# Nanobody design against a viral A-type inclusion protein

The target was the viral A-type inclusion protein from a Chitinophagaceae bacterium.

Target sequence: MRRILIASAVLVLAACNNDSGSTVKSGQKTLADSLEMDVDKGHSQGMGKMGKLTRYQQYTRTLRDSINALPPASRAKLDATLKQLDTLQRQIDSADLEMNKWMEAYRYDSLKDNPELRATYLSGEKIKVEALVGLILSAISKGDSLLPIAKPAGK

Starting nanobody, numbered sequentially along the chain: QVQLQESGGGLVQAGGSLRLSCAASGSTISDYSVGWYRQAPGKQRELVAHSNRRGNTFYADSVKGRFTISRDNAKNTVYLQMNSLKPEDTAVYYCNANRLYSSNTYSRYWGQGTQVTVSS

Predicted complex (target, then binder):
């Protein structure tokens, strides 16, 4: 006779079950989160320079072709310049290639269920993208020095 | 090898939306990583969106949350959906495709560009 009160709870717990087994407290930044920000910074720096890099790439090709089309006496006067432009072309092409290879290979969502392995992965990617940004900036700096379109007007 | 042709540019009011298309021919666009660049008058060309062949997307900070790059392999076409447009988005937009043939050999292809003008 009488009465079992079953609290029909409280599947309010259902509201929290979208937490995919992370052991990190809500709002706490992990090492992996910090490294992801560093990789994103390097990536954004590289993207910000790709417009200039690829414009220098095309202009260097055009300038080399123009010099090679000159009469022999005129071309001979520019032999040292042409060698510098050949070196610049290789440097720009390498930077462009490496940026595209890195963006093809990078997996932003890799190992998100394992913070320690993810931190190891992102630590490697941080090193790669920082070196890549250096390569891009060096190529642009060389282009700034050698290319007429980079120089101030009047000289 | 691949030829790229942009379309869908035009005049739009600030706050509006526009969808750019980049139709590829001569090759299958899914074999390429793709990107959208823009160049405003007197400014440097900038890369604003990129999609690798696995579908990972990258965006410039200035367009994150407003622009979306996507593909339709059945139409051999790449899209740039541009929402919440600002006068600062006024530029010529260029589609770009890249393919690595080996670890040391790549090709880069450009479309001719499409003008986007955002009125205040």

All structures and outcomes here were computed, so statements about binding are predictions with no affinity measurements behind them.

## CDR2 and the target loop

The first step was R54D in CDR2. The binder's Arg54 had hydrogen-bonded to the backbone of target Glu104 and lain against target Arg107, despite their like charges. Predicted affinity fell sharply, and the starting design remained the parent. The variant had no reliable pose. Aspartate might have seemed a better partner for Arg107, but it is short, cannot donate that hydrogen bond and may have been repelled by Glu104.

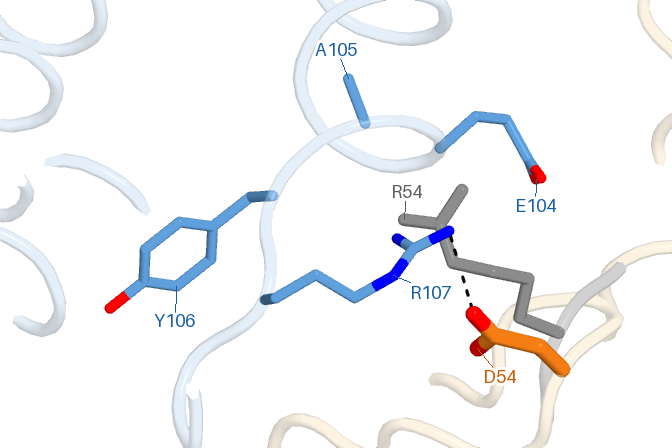
R54D beside target Glu104, Tyr106 and Arg107, with the old side chain in gray, the new one in orange and target residues in blue. Throughout, dashed lines are the polar contacts of just the one model drawn; the text follows the consensus of the predictions, so the two can differ.

Next came N56R. The binder's Asn56 had hydrogen-bonded to the backbone of target Tyr106 and touched target Tyr108. The predicted effect was positive, and this variant became the parent. Arg56 lay against both tyrosines, although a few contacts elsewhere were lost. Its long chain and flat, charged tip probably suited the aromatic rings.

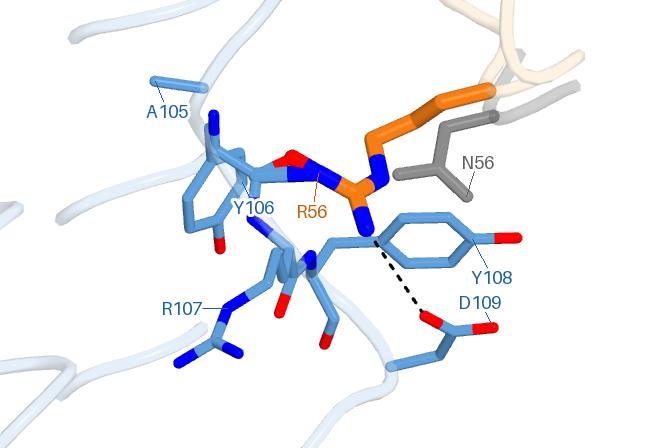
N56R beside target Tyr106, Arg107 and Tyr108.

## Aromatic contacts in CDR2 and CDR3

F58L replaced a CDR2 ring that had rested on target His43, Ser44 and Met47. Predicted affinity dropped steeply, so the parent was kept. No dependable pose emerged. Leucine is also hydrophobic, which suggested that this patch needed the size or flatness of phenylalanine.

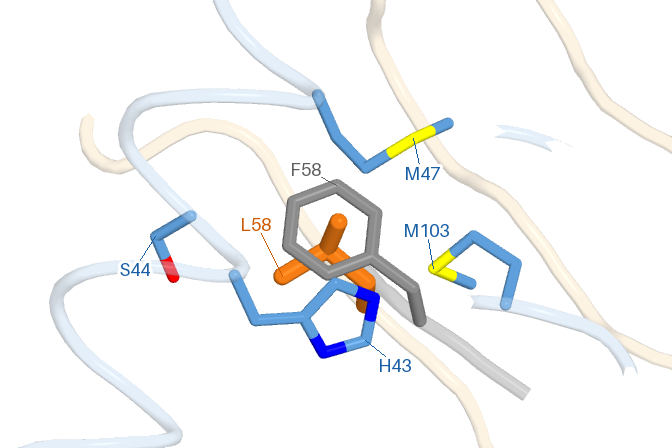
F58L with target His43, Ser44, Met47 and Met103.

In CDR3, Y106R altered the binder's own Tyr106, which had hydrogen-bonded to target Asp96 and packed against Asp96 and Leu97. The predicted effect was strongly negative, and the substitution was dropped. The placement of the binder became uncertain. Although an aspartate was close, a long, charged side chain may have been hard to accommodate beside Leu97.

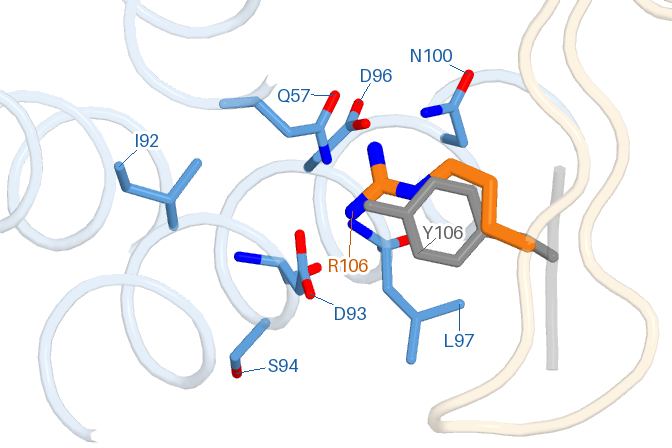
Y106R laid onto the parent's pose, near target Gln57, Asp93, Asp96 and Leu97.

## Around target Met103 and Glu104

N52R changed CDR2 Asn52, which had hydrogen-bonded to the backbone of target Met103 and touched Glu104. Predicted affinity fell far below that of the parent, which stayed in place. Arg52 kept the bond and packed on Met103, but neighboring Arg53 lost its backbone hydrogen bond to target Glu104. The larger residue probably crowded the loop.

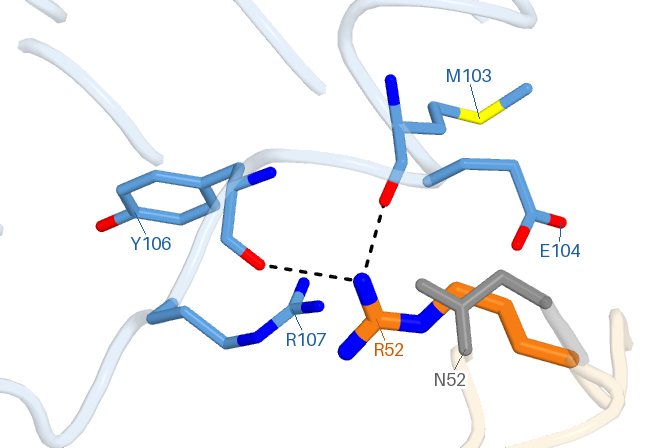
N52R near target Met103, Glu104, Tyr106 and Arg107.

The next step, L100S, shortened a CDR3 side chain that had leaned on target Lys101. Its predicted effect was strongly negative, and it was discarded. Ser100 only grazed target Glu104, while framework Arg45 and Trp110 lost their contacts with target Gln58. Leucine had probably covered the hydrocarbon part of the lysine, which a small polar residue could not do.

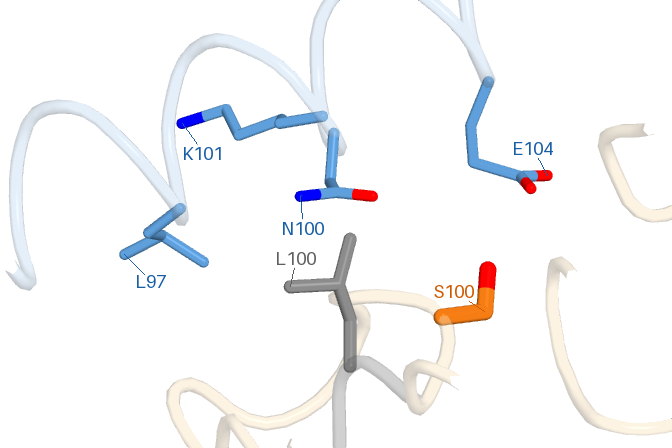
L100S with target Leu97, Asn100, Lys101 and Glu104.

F58A returned to the binder's Phe58 and its contacts with target His43, Ser44 and Met47. Predicted affinity fell heavily, leaving the parent unchanged. As with leucine, no convincing pose was found, which strengthened the case for a ring here.

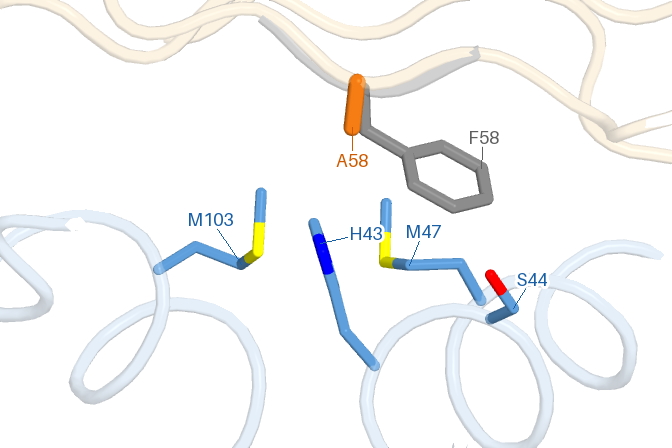
F58A laid onto the parent's pose, beside target His43, Ser44, Met47 and Met103.

With N52T, the substitution again fell on the asparagine that had bonded to the backbone of target Met103 and touched Glu104. Predicted affinity rose, and Thr52 was carried forward. It packed against both residues without that hydrogen bond. The binder's Phe58 left target Met47 for Met103 and Tyr106, and framework Leu47 regained target Met50. A compact side chain may have let CDR2 settle more snugly.

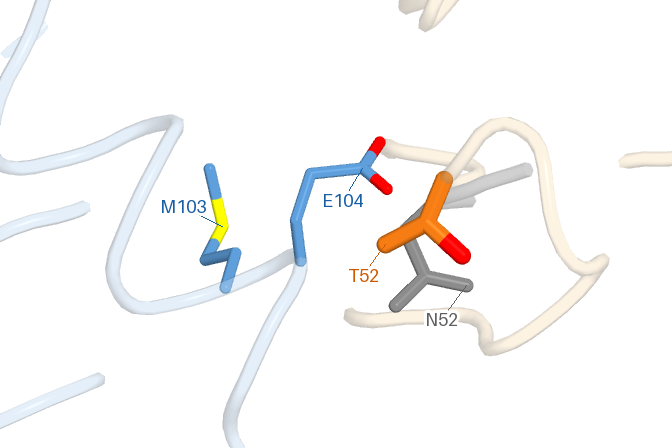
N52T against target Met103 and Glu104.

T52V and Y59W were then made together in CDR2. Thr52 had packed on target Met103 and Glu104, while Tyr59 had only brushed Met47. The pair had a large negative predicted effect and was not kept. Val52 scarcely reached Met103, and Trp59 found no lasting partner. The binder's Arg53 and Arg56 also lost hydrogen bonds to the target. Either the missing threonine hydroxyl or the bulky tryptophan could have disturbed the loop.

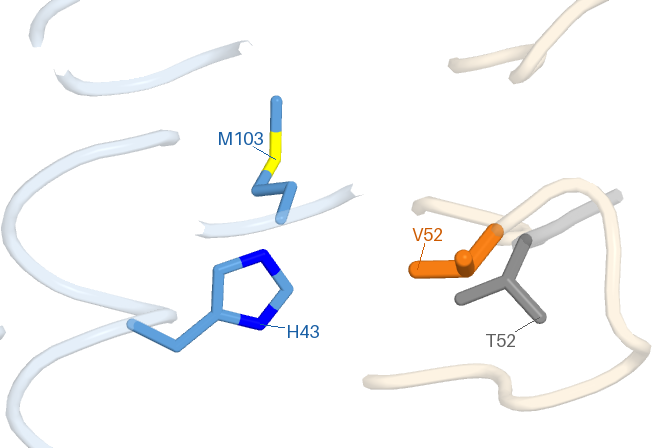
T52V near target His43 and Met103, with the old binder laid onto the new pose.

## CDR3 and the flanks of the interface

S103D and N104D placed negative charges at CDR3 positions that had made no stable contact with the target. Predicted affinity was essentially unchanged, and the parent stood. Neither aspartate engaged the target, and only small contact changes appeared elsewhere, so the charges probably faced solvent.

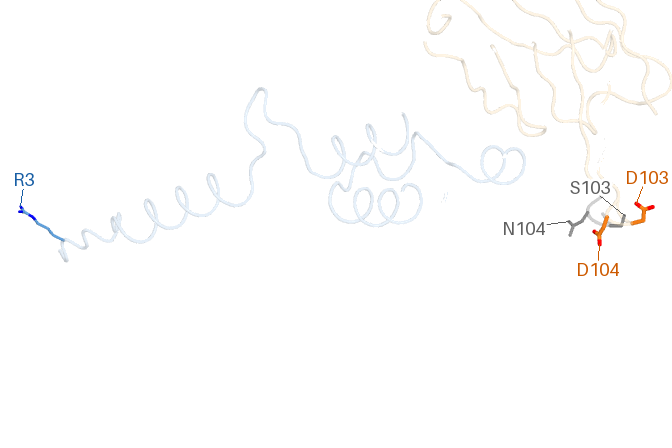
S103D and N104D, with target Arg3.

The following step combined T52L with N98R. The binder's Thr52 had lain against target Met103 and Glu104, and CDR3 Asn98 had made only glancing contact with target Asn100. Predicted affinity fell sharply, and both substitutions were dropped. Leu52 touched only Met103. Arg98 formed a salt bridge with target Asp96 and a hydrogen bond to Thr54, but framework Arg45 lost its bonds to target Thr54 and Gln58. Either larger side chain may have displaced existing contacts.

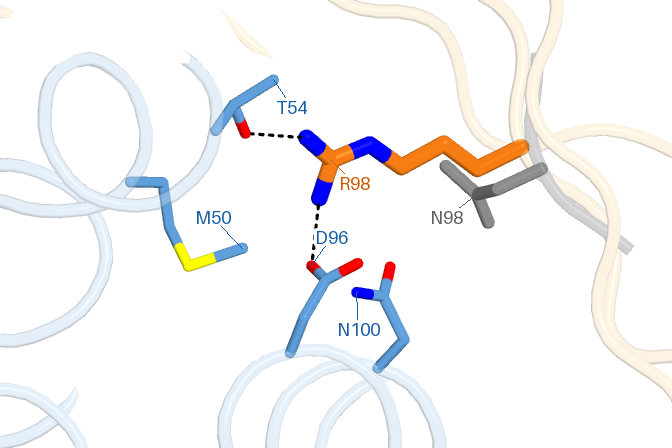
N98R among target Met50, Thr54, Asp96 and Asn100.

T57A and N98L came next. CDR2 Thr57 had barely reached target Tyr108, and Asn98 had been just as marginal against target Asn100. The predicted effect was positive, making this the new parent. Ala57 hydrogen-bonded to Tyr108 through its own backbone, and Leu98 packed on Asn100. In CDR3, Ser103 gained a backbone hydrogen bond to target Lys101, and Tyr106 bonded to the backbone of target Asp93. Both loops seemed better seated, but the credit could not be divided between the substitutions.

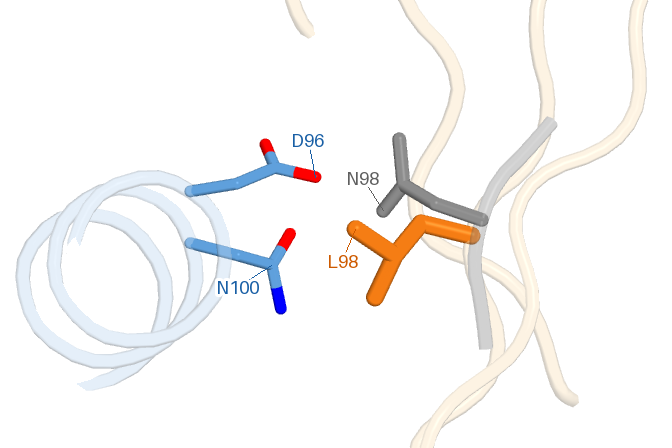
N98L beside target Asp96 and Asn100.

A57Y enlarged the binder residue whose backbone had bonded to target Tyr108. The predicted effect was neutral, and alanine was retained. Tyr57 made the same bond and added no contact, suggesting that the main chain did the work here.

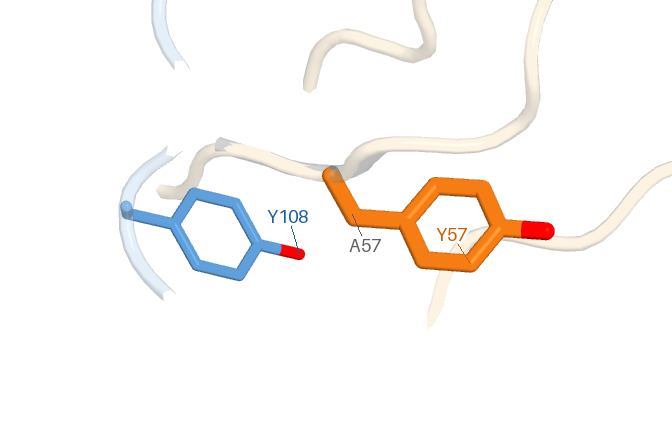
A57Y beside target Tyr108.

In CDR1, T28S changed a residue with no steady hold on the target. Predicted affinity stayed level, so the parent was kept. Ser28 was equally detached, as expected for a conservative change away from the interface.

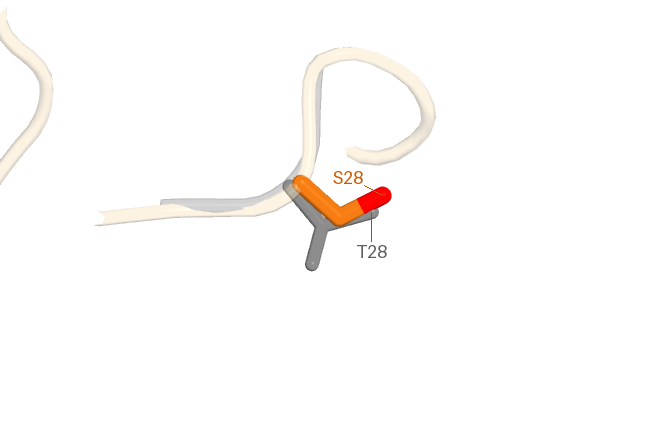
T28S, with no target residue close enough to be drawn.

L98R was paired with Y101L in CDR3. Leu98 had packed on target Asn100, whereas Tyr101 had lacked a consistent partner. The predicted effect was strongly negative, and the pair was set aside. Arg98 still touched Asn100 and formed a salt bridge with target Asp96, while Leu101 stayed off the target. However, the binder's Tyr106 lost target Asp93, and its Arg108 left target Thr54 for Gln57, close to the like charge of target Arg61. Arg98 may have competed with Arg108 around Asp96, though it was never tested alone.

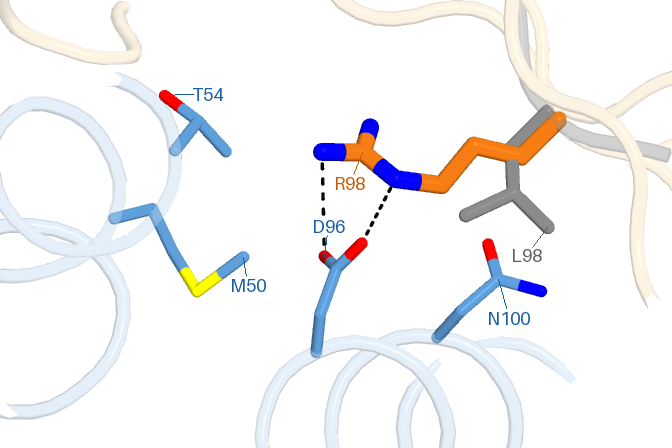
L98R among target Met50, Thr54, Asp96 and Asn100.

T52A and Y106Q changed both loops at once. The binder's Thr52 had touched target Glu104, and its Tyr106 had hydrogen-bonded to target Gln57, Asp93 and Asp96 while also packing on Leu97. Predicted affinity held about steady, and the parent remained. Ala52 kept the Glu104 contact, but the pose shifted and Gln106 lay against target Arg61. New contacts from the binder's Arg45 and His50 may have offset those lost with the tyrosine.

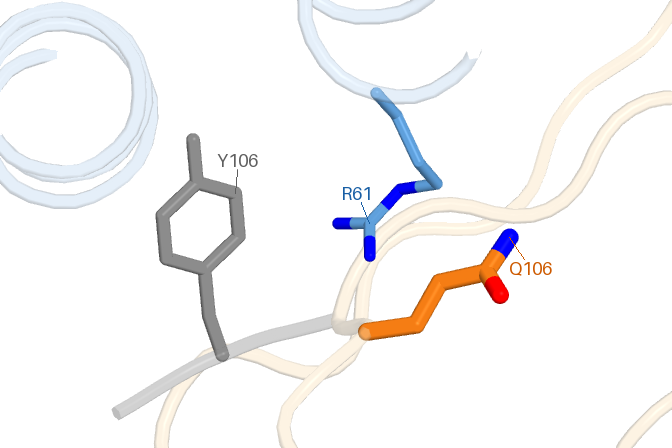
Y106Q near target Arg61, with the old binder laid onto the new pose.

## The interface as a whole

The best design carried N52T, N56R, T57A and N98L. Its predicted affinity was far above that of the starting nanobody, and its interface was modelled with confidence.

Final sequence: QVQLQESGGGLVQAGGSLRLSCAASGSTISDYSVGWYRQAPGKQRELVAHSTRRGRAFYADSVKGRFTISRDNAKNTVYLQMNSLKPEDTAVYYCNALRLYSSNTYSRYWGQGTQVTVSS

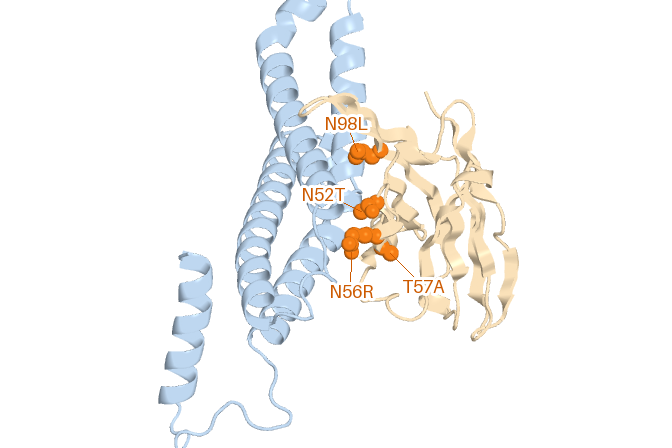
The final complex, with the target in pale blue, the binder in pale orange and the side chains that differ from the start as orange spheres.

In CDR2, the predictions favored an aromatic ring at binder position 58, against target His43, Met103, Tyr106 and Tyr108. They favored a compact residue at 52, threonine in particular, beside target Glu104, which formed a salt bridge with binder Arg53. Arginine suited position 56, along the target's Tyr106 to Tyr108 loop. Position 57 contributed through its backbone and accepted alanine or tyrosine.

In CDR3, the predictions favored leucine at 100 and, alongside Ala57, at 98. The binder's Tyr106 and Arg108 held the area around target Asp96, although glutamine at 106 was tolerated together with Ala52 in a shifted pose. Framework Tyr37, Arg45, Leu47 and Trp110 covered the target helix from Met47 to Gln58, but were never varied.

The predictions argued against smaller aliphatic residues at binder position 58, bulk at 52, aspartate at 54, serine at 100 and arginine at 106. Arginine at 98 also warranted caution, since both variants carrying it fell in predicted affinity despite a new salt bridge.